The target was ribonuclease P/MRP protein subunit POP5 from Pneumocystis.

Target sequence: MVRFKSRYIVFQIFQENQLISTLFNTNWTEHKPFIPIKLSDKLTTLTSHNLLNLIKEHVYLNFGDWGQGLIAASLNIKYYSPATHTGIIRVSRQHYRLVWAVLTFIKTIQDQPILIRVLRINGTIKKAKMFLIQRNQDLLIKEKFRKNI

Starting minibinder: QERRRRRERWERLAERLEEFMEENEMPPSVQTFLREFAASMEGTEIDENESPEEEYVEFIELLREIMERRRRQ

Structure prediction before any mutation:
């Protein structure tokens, strides 16, 4: 009887100024658009390895040895793009919500205020990769239109 | 149809969360974290279905573990 299944958490890390200019479009004077998303990437040394260790640290801080025991065998970062700060985390079906909560609780990375947004939960790596590829293509199209104005 | 059922599930979960936080007199910072996590769950599409009842039970159990860990600090 096969019991082990994985979930794939698709996420993006937003830095403080990205949240202001990208997510809400809150500039009430539309004649002066906000500074572009790429205005100053302050997470240039963030890697999948550093991020995995940070997540494990927060699992321990919030859930102790109990939490680390639950996710230790399954938790892995399958993809991380430094250019877009997007990625895919694999974790067991049974405990992926624990990792999801930890992602929400992380508020700083390398002393930078950030928000980790979970974009989608997929049951296979193929679906997770396709979602992220399509989303990245859509974002690039929107950025080109913005620059041409 | 599915968006309505998801919204109704979320509304029940949000009510349970507020009751849970009030009953346990949680610190404001913990309440903020829990509300943010709940909002992330509501706003995120999950490709593979689980039983809605099991999802709520697992969420509440996770909240209890968070509270126990915070209290022991």
């Amino acid at each position: 009887m096969v019991r082990f299944k994985s979930r794939y958490i698709v996420f993006q890390i937003f830095q403080e100024n990205q949240l202001i200019s990208t997510l809400f479009n809150t500039n009430w004077t539309e004649h002066k658009p906000f500074i572009p998303i790429k205005l100053s990437d302050k997470l240039t040394t963030l890697t999948s390895h550093n991020l995995l260790n940070l997540i494990k640290e927060h699992v321990y801080l919030n859930f102790g040895d109990w939490g680390q025991g639950l996710i230790a065998a399954s938790l892995n970062i399958k993809y991380y793009s430094p250019a877009t700060h997007t990625g895919i985390i694999r974790v067991s079906r049974q405990h992926y919500r624990l990792v999801w909560a930890v992602l929400t609780f992380i508020k700083t990375i390398q002393d930078q205020p950030i928000l980790i947004r979970v974009l989608r939960i997929n049951g296979t790596i193929k679906k997770a990769k396709m979602f992220l590829i399509q989303r990245n293509q859509d974002l690039l199209i929107k950025e080109k239109f913005r620059k041409n104005i | 149809q599915e968006r309505r059922r998801r919204r109704e599930r979320w509304e029940r979960l949000a009510e349970r969360l507020e009751e849970f936080m009030e009953e346990n007199e949680m610190p404001p910072s913990v309440q903020t974290f829990l509300r943010e996590f709940a909002a992330s769950m509501e706003g995120t599409e999950i490709d593979e279905n689980e039983s809605p009842e099991e999802e709520y039970v697992e969420f509440i159990e996770l909240l209890r573990e968070i509270m126990e860990r915070r209290r022991r600090q």

All structures and outcomes here were computational predictions, not measurements from an assay.

In round 1, S40I and R69D were engineered into the starting design and were predicted to loosen binding greatly. Binder Ser40, in helix 2, had hydrogen-bonded to target Trp100, while Arg69, in helix 3, had rested against target Asn62 and Phe63. The variant could not be placed reliably on the target. Isoleucine lacks serine's hydroxyl, and aspartate is shorter than arginine and opposite in charge, so either substitution could have been responsible.

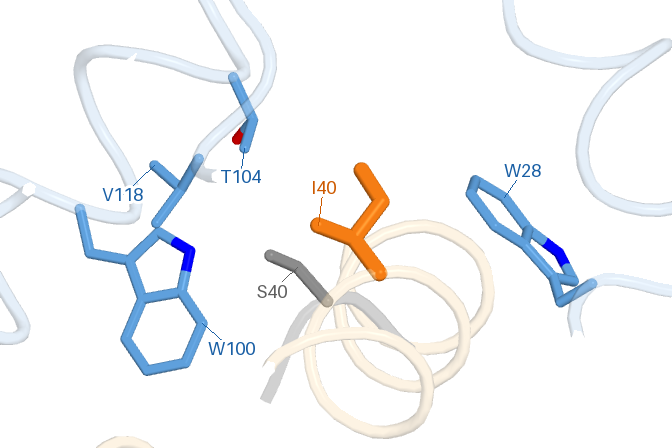
S40I is shown near target Trp100, Thr104 and Val118, with the old side chain in gray, the new one in orange and target residues in blue. The close-ups each come from a single predicted structure, whose polar contacts are dashed; the discussion ignores those that don't recur across predictions.

For the binder carrying I46Y in round 2, predicted association was strongly disfavored relative to the current lead, still the starting design. Ile46, in the binder's loop between helices 2 and 3, had nestled against target Trp100 and Ile121. No dependable binding arrangement emerged with tyrosine, which suggested that its larger ring and polar tip fitted this hydrophobic spot poorly.

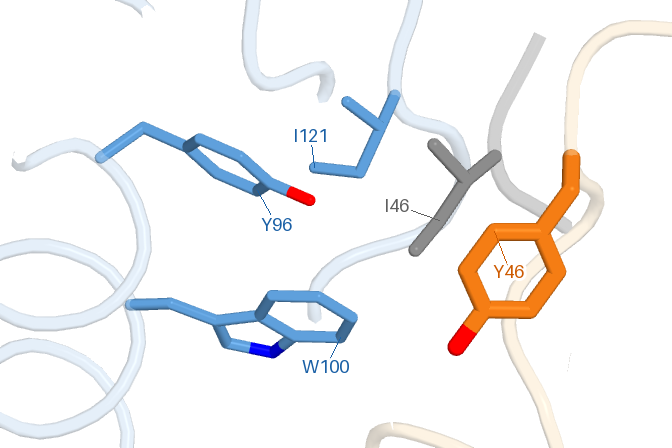
I46Y is shown with target Tyr96, Trp100 and Ile121.

The round 3 mutant, E50M with L62I, was classified by prediction as strongly affinity-reducing. Glu50 in the binder's loop had formed salt bridges with target Arg7 and Arg93, and Leu62 in helix 3 had lain against target Phe63 and Leu98. The new complex was too uncertain to interpret. Removing the acid was a plausible cause, but the change in branching at position 62 could also have mattered.

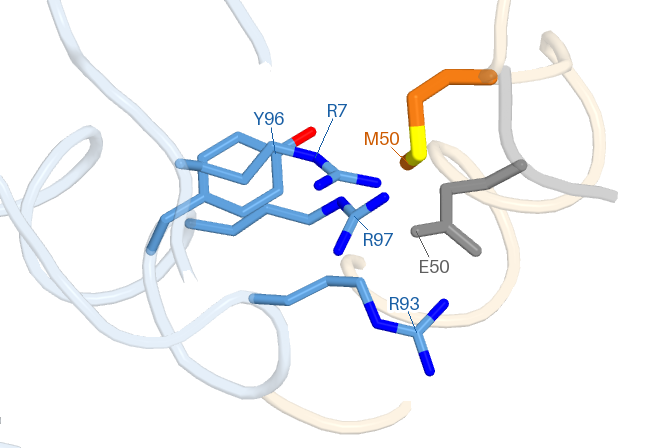
E50M is shown among target Arg7, Arg93, Tyr96 and Arg97.

In round 4, the predicted affinity for R69E was compromised. The binder's arginine had contacted target Asn62 and Phe63, whereas the glutamate lay against target Trp66. Other contacts along helix 3 gave way: binder Leu62 left target Phe63, binder Ile66 left target Phe105, and binder Arg70 lost its hydrogen bond to target Asn62. The long, positive side chain may have helped seat this helix against the target's aromatic rings.

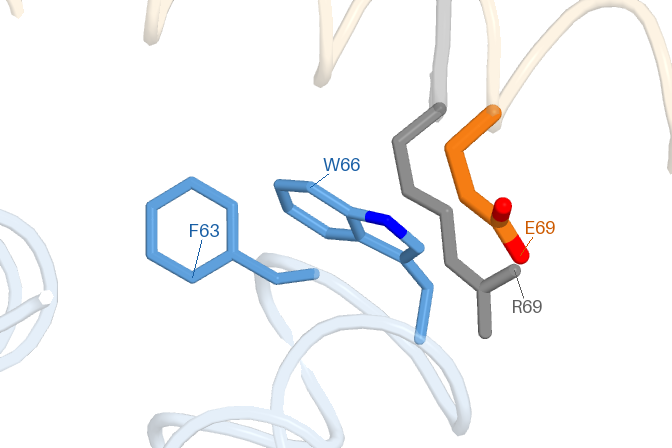
R69E is shown with target Phe63 and Trp66, with the old binder laid onto the new pose.

With F33W and R70Q in round 5, modelled affinity was diminished versus the current lead. Trp33 in binder helix 2 touched target Phe105, as phenylalanine had, but binder Gln70 only grazed target Asn62, where arginine had made a hydrogen bond. Binder Glu48 also lost its salt bridge to target Lys127, and helix 3 lost packing against target Phe63 and Phe105. The effects of the bulkier ring and the shorter polar side chain could not be separated.

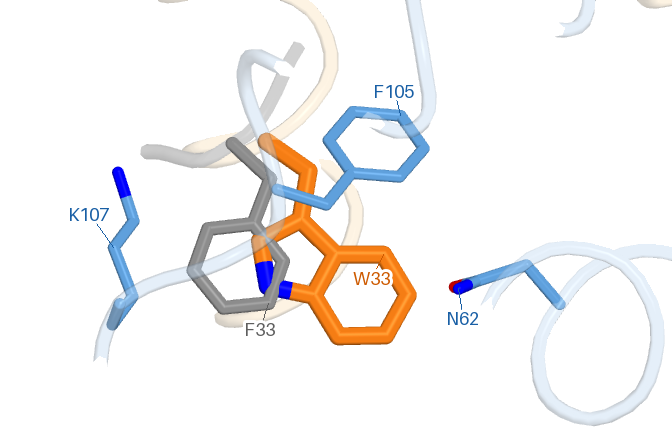
F33W is shown beside target Asn62, Phe105 and Lys107.

Predicted binding with F33K and E54D improved in round 6. Binder Lys33 stayed against target Phe105 and added a hydrogen bond to target Asn62, as a hydrocarbon chain ending in an amine can. Position 54, in binder helix 3, made no lasting target contact with either acid. That helix gave up some packing on target Phe63 and Phe105, while its Ile66 reached target Trp66. Neither substitution could be credited alone, and both were carried into the new lead.

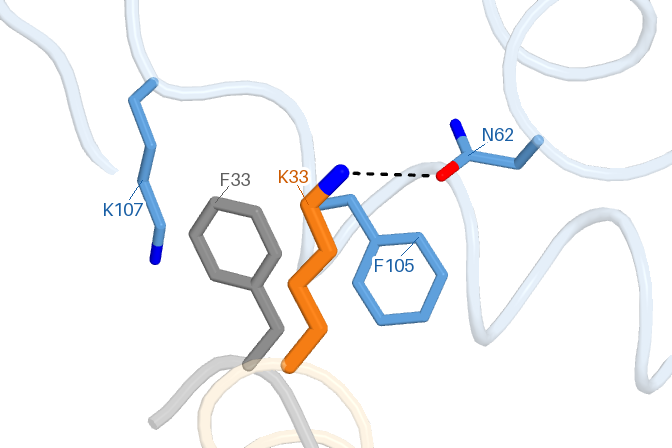
F33K is shown beside target Asn62, Phe105 and Lys107.

Engineered into the current lead in round 7, K33L and I66V were predicted to tighten binding. Binder Leu33 dropped the hydrogen bond to target Asn62 but kept the contact with target Phe105, plausibly a better match for a wholly nonpolar side chain. The smaller Val66 in binder helix 3 still touched target Phe63 and Trp66, and binder Leu62 now reached that tryptophan too. Both substitutions were kept.

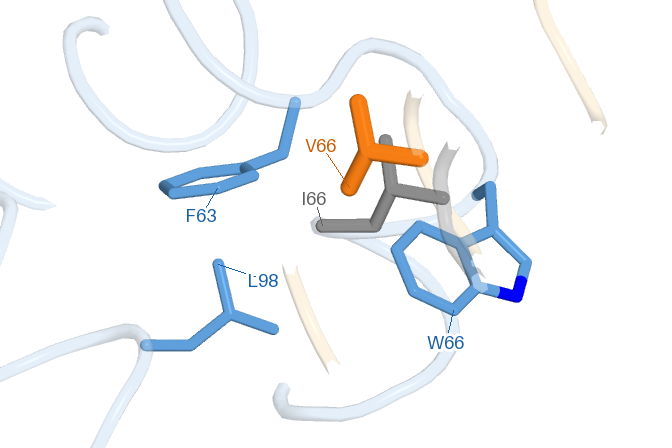
I66V is shown with target Phe63, Trp66 and Leu98.

For the binder carrying E50M alone in round 8, computed association was disfavored relative to the current lead. Methionine settled against target Arg7, Ile121 and Asn122, but the salt bridges to target Arg7 and Arg93 were gone, and binder Ile46 came away from target Trp100. Nonpolar contact apparently could not replace a negative charge beside these arginines.

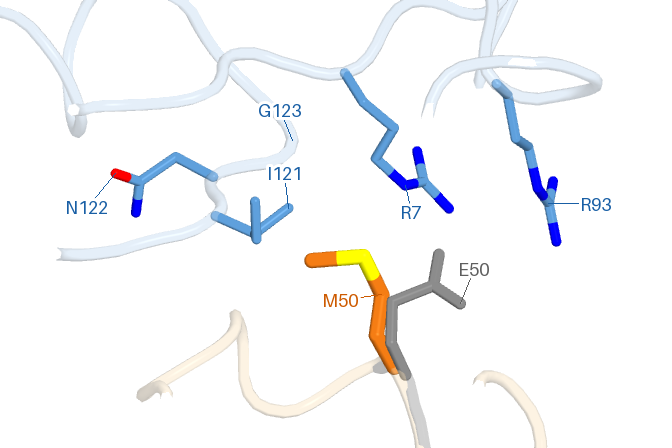
E50M is shown with target Arg7, Arg93, Ile121 and Asn122.

The round 9 mutant, T44V, was predicted to be affinity-reducing. Thr44 in the binder's loop had leaned on target Trp100 and Arg120 and hydrogen-bonded to the backbone of target Val118. Valine touched the same residues without making that bond, and binder Ser40 lost its own bond to target Trp100. Since valine is close to threonine in shape, the missing hydroxyl was the likely cause.

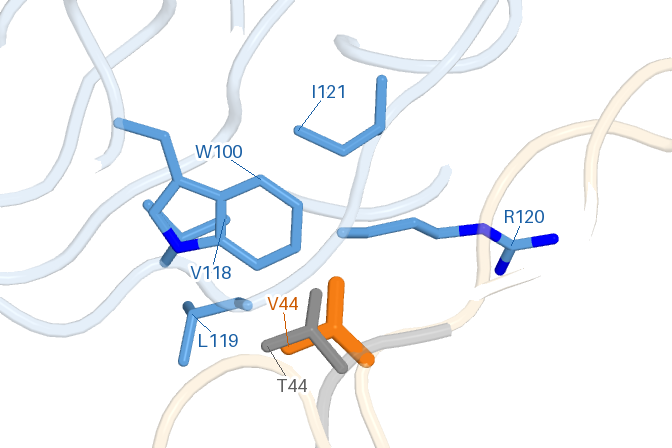
T44V is shown with target Trp100, Val118 and Arg120.

In round 10, expected affinity for F37L with E45D was compromised. Leu37 in binder helix 2 kept phenylalanine's contacts with target Trp100 and Ala101 and also touched target Thr104 and Phe105. In the binder's loop, Asp45 retained the salt bridge to target Arg120 and the backbone hydrogen bond with target Ile121, but no longer packed along the arginine. Losing the aromatic ring, shortening the acid, or both may have outweighed the added contacts.

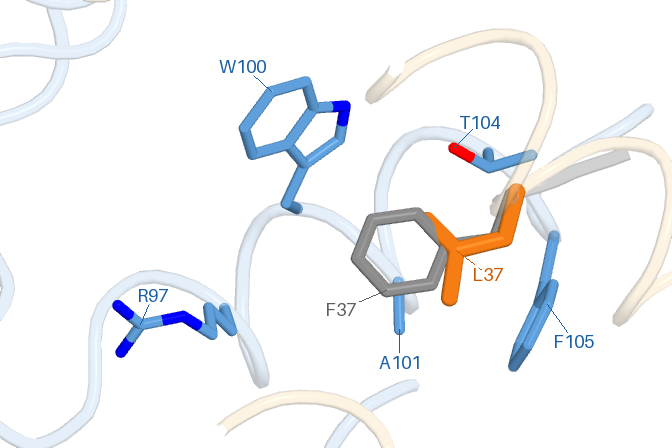
F37L is shown with target Trp100, Ala101, Thr104 and Phe105.

With A39Q and T44V in round 11, predicted affinity was diminished versus the current lead. Position 39 in binder helix 2 had no persistent contact with the target before or after. Binder Val44 again lacked the hydrogen bond to target Val118, and a new salt bridge from binder Glu36 to target Arg117 evidently did not compensate. The result was consistent with that of T44V alone.

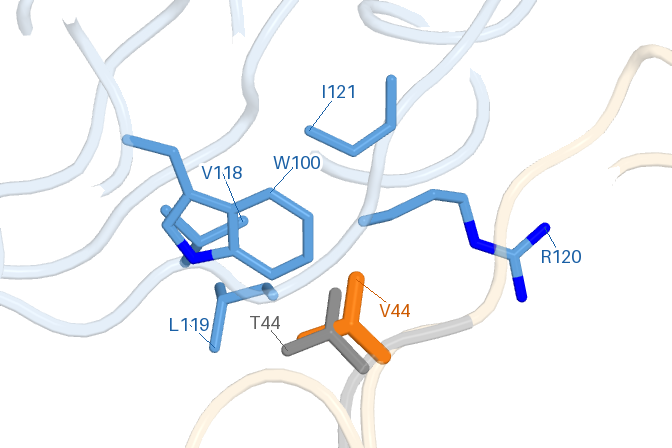
T44V is shown against target Trp100 and the strand from Val118 to Ile121.

Modelled binding with L34F and T44V worsened sharply in round 12. In binder helix 2, Leu34 had only brushed target Phe105, whereas phenylalanine packed against it. Binder Glu58 gained a salt bridge to target Arg97, while the hydrogen bond from position 44 to target Val118 was again missing. The drop exceeded that for T44V alone, suggesting an added cost from L34F that the contacts did not explain.

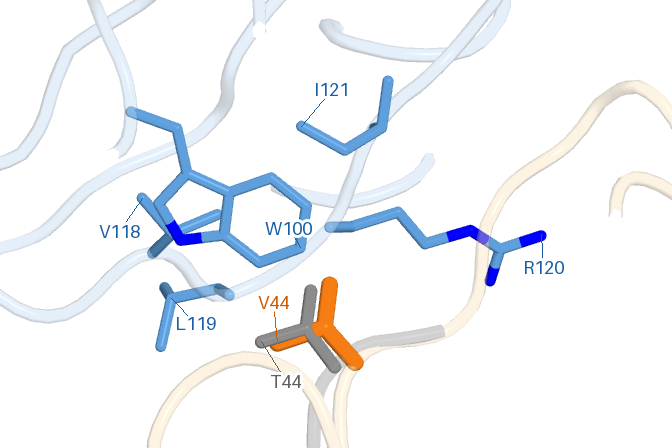
T44V is shown near target Trp100, Val118, Leu119 and Arg120.

Engineered into the current lead in round 13, I46Y was predicted to loosen binding greatly. The binder adopted a different pose, in which Tyr46 had no stable contact with the target, whereas isoleucine had sat against target Trp100 and Ile121. Together with round 2, this suggested that the fit at position 46 helped set the placement of the whole binder.

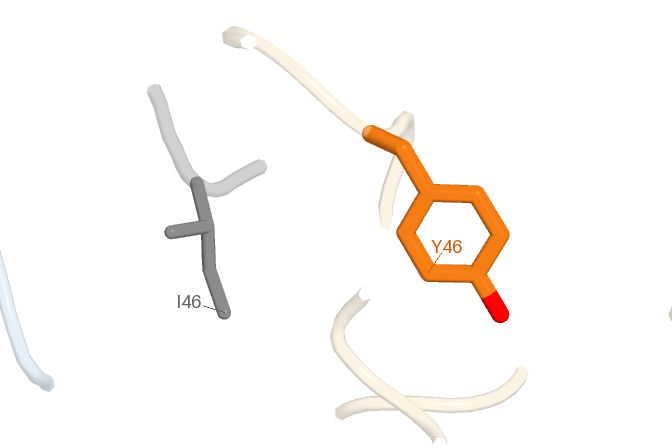
I46Y is shown with the old binder laid onto the new pose and no target residue close enough to be drawn.

For the binder carrying I46Y and R70M in round 14, predicted association was strongly disfavored. This time binder Tyr46 did reach target Trp100 and Ile121, but the loop's bonding changed. Binder Glu45 gained a backbone hydrogen bond with target Leu119, binder Asp47 lost its own with target Ile121, and binder Glu50 lost the salt bridge to target Arg93. Binder Met70 fell out of steady contact, where arginine had bonded to the backbone of target Asn62. Accommodating tyrosine may have distorted the loop, though R70M could have shared the cost.

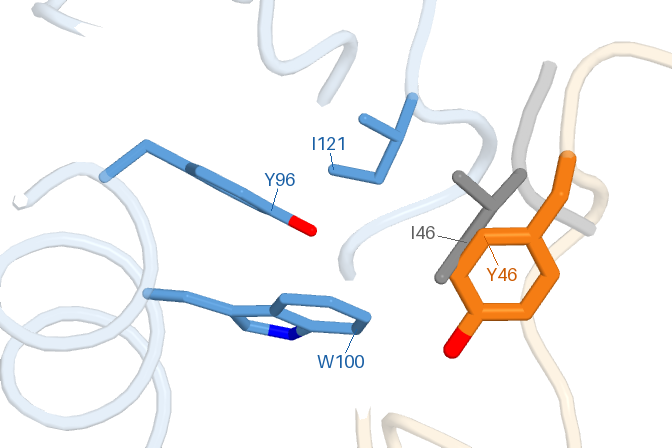
I46Y is shown beside target Tyr96, Trp100 and Ile121.

The round 15 mutant, E50D, was classified by prediction as affinity-enhancing. Binder Asp50 kept the salt bridges to target Arg7 and Arg93, packed against the latter, and added a hydrogen bond to target Tyr96. Binder Leu62 regained target Phe63, while binder Asp47 lost its salt bridge to target Lys127. Given the result with methionine, this site seemed to need a negative charge, better positioned on the shorter side chain. E50D joined the current lead.

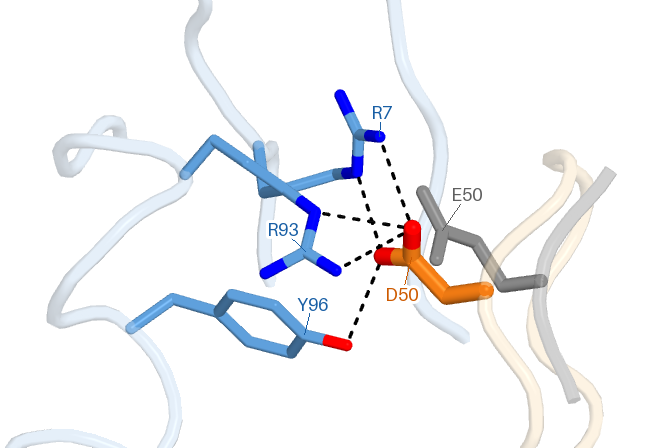
E50D is shown with target Arg7, Arg93 and Tyr96.

In round 16, computed affinity for V30Q with R69E was severely compromised. Position 30 in binder helix 2 made no regular target contact as either residue. Binder Arg69 had lain against target Trp66, and glutamate lost that contact. Farther away, binder Thr44 and Asp50 lost their hydrogen bonds to target Val118 and Tyr96, respectively. An aromatic face generally suits a cation better than an anion, in keeping with round 4, but a contribution from V30Q could not be excluded.

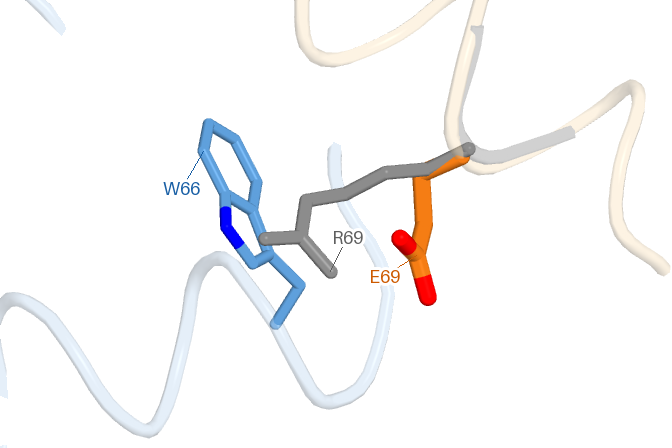
R69E is shown next to target Trp66.

With L33K in round 17, predicted affinity was diminished versus the current lead. Binder Lys33 kept target Phe105 and restored the hydrogen bond to target Asn62. However, binder Phe37 left target Thr104, binder Thr44 lost its bond to target Val118, and binder Asp47 traded its salt bridge with target Arg120 for contacts with target Asn122, Gly123 and Lys127. This isolated comparison favored leucine, perhaps because engaging Asn62 drew the binder away from more useful contacts.

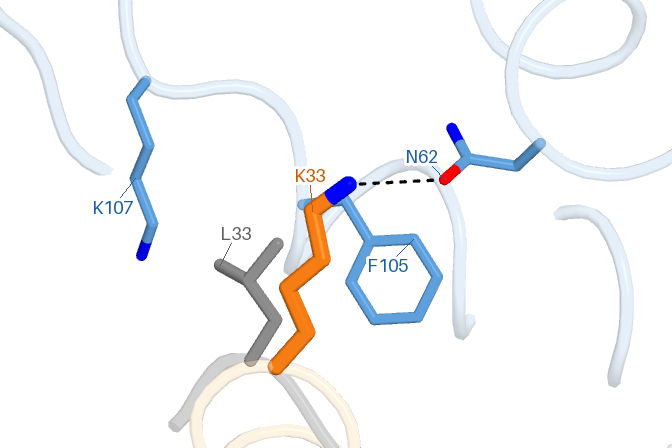
L33K is shown beside target Asn62, Phe105 and Lys107.

The best design overall was the lead from round 15. It carried F33L, E50D, E54D and I66V, and was predicted to bind far better than the starting design.

Final minibinder: QERRRRRERWERLAERLEEFMEENEMPPSVQTLLREFAASMEGTEIDENDSPEDEYVEFIELLREVMERRRRQ

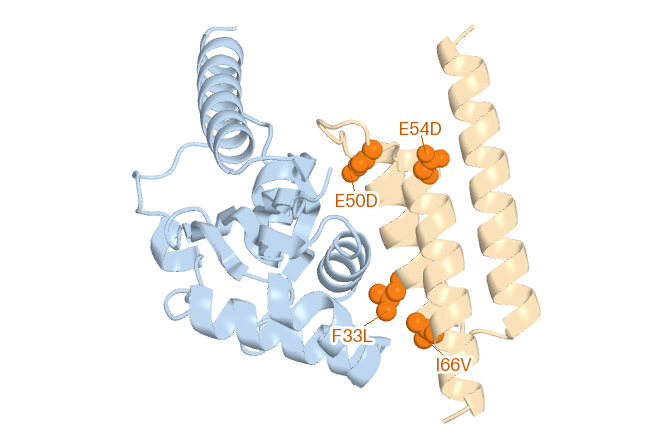
The final complex is shown with the target in pale blue, the binder in pale orange and the side chains that differ from the start as orange spheres.

The predictions favored an acidic binder loop running along the target's strand, with Glu45 and Asp47 pairing with the backbone of target Ile121 and forming salt bridges to target Arg120, and binder Glu48 meeting target Lys127. The clearest preferences lay in this loop: threonine at 44 for its hydrogen bond to target Val118, isoleucine at 46 against target Trp100 and Ile121, and a short acid at 50 among target Arg7, Arg93 and Tyr96.

On either side of the loop, the predictions favored helices covering the target's aromatic residues. Helix 2 placed aliphatic Leu33 and Leu34 on target Phe105, and Phe37, Met41 and the Ser40 hydroxyl at target Trp100. Helix 3 placed nonpolar Leu62 and Val66 on target Phe63 and Trp66, with Arg69 against that tryptophan and Arg70 bonded to target Asn62. The individual benefits of binder Asp54 and Val66 were never isolated.

The predictions argued against tyrosine at binder position 46, valine at 44, methionine at 50, an acid at 69 and lysine in place of Leu33. Larger rings at 33 and 34, smaller side chains at 37 and 45, and replacements for Ser40 or Arg70 fared poorly too, but were seen only alongside other substitutions. Added packing was generally not predicted to make up for losing the loop's hydrogen bonds and salt bridges.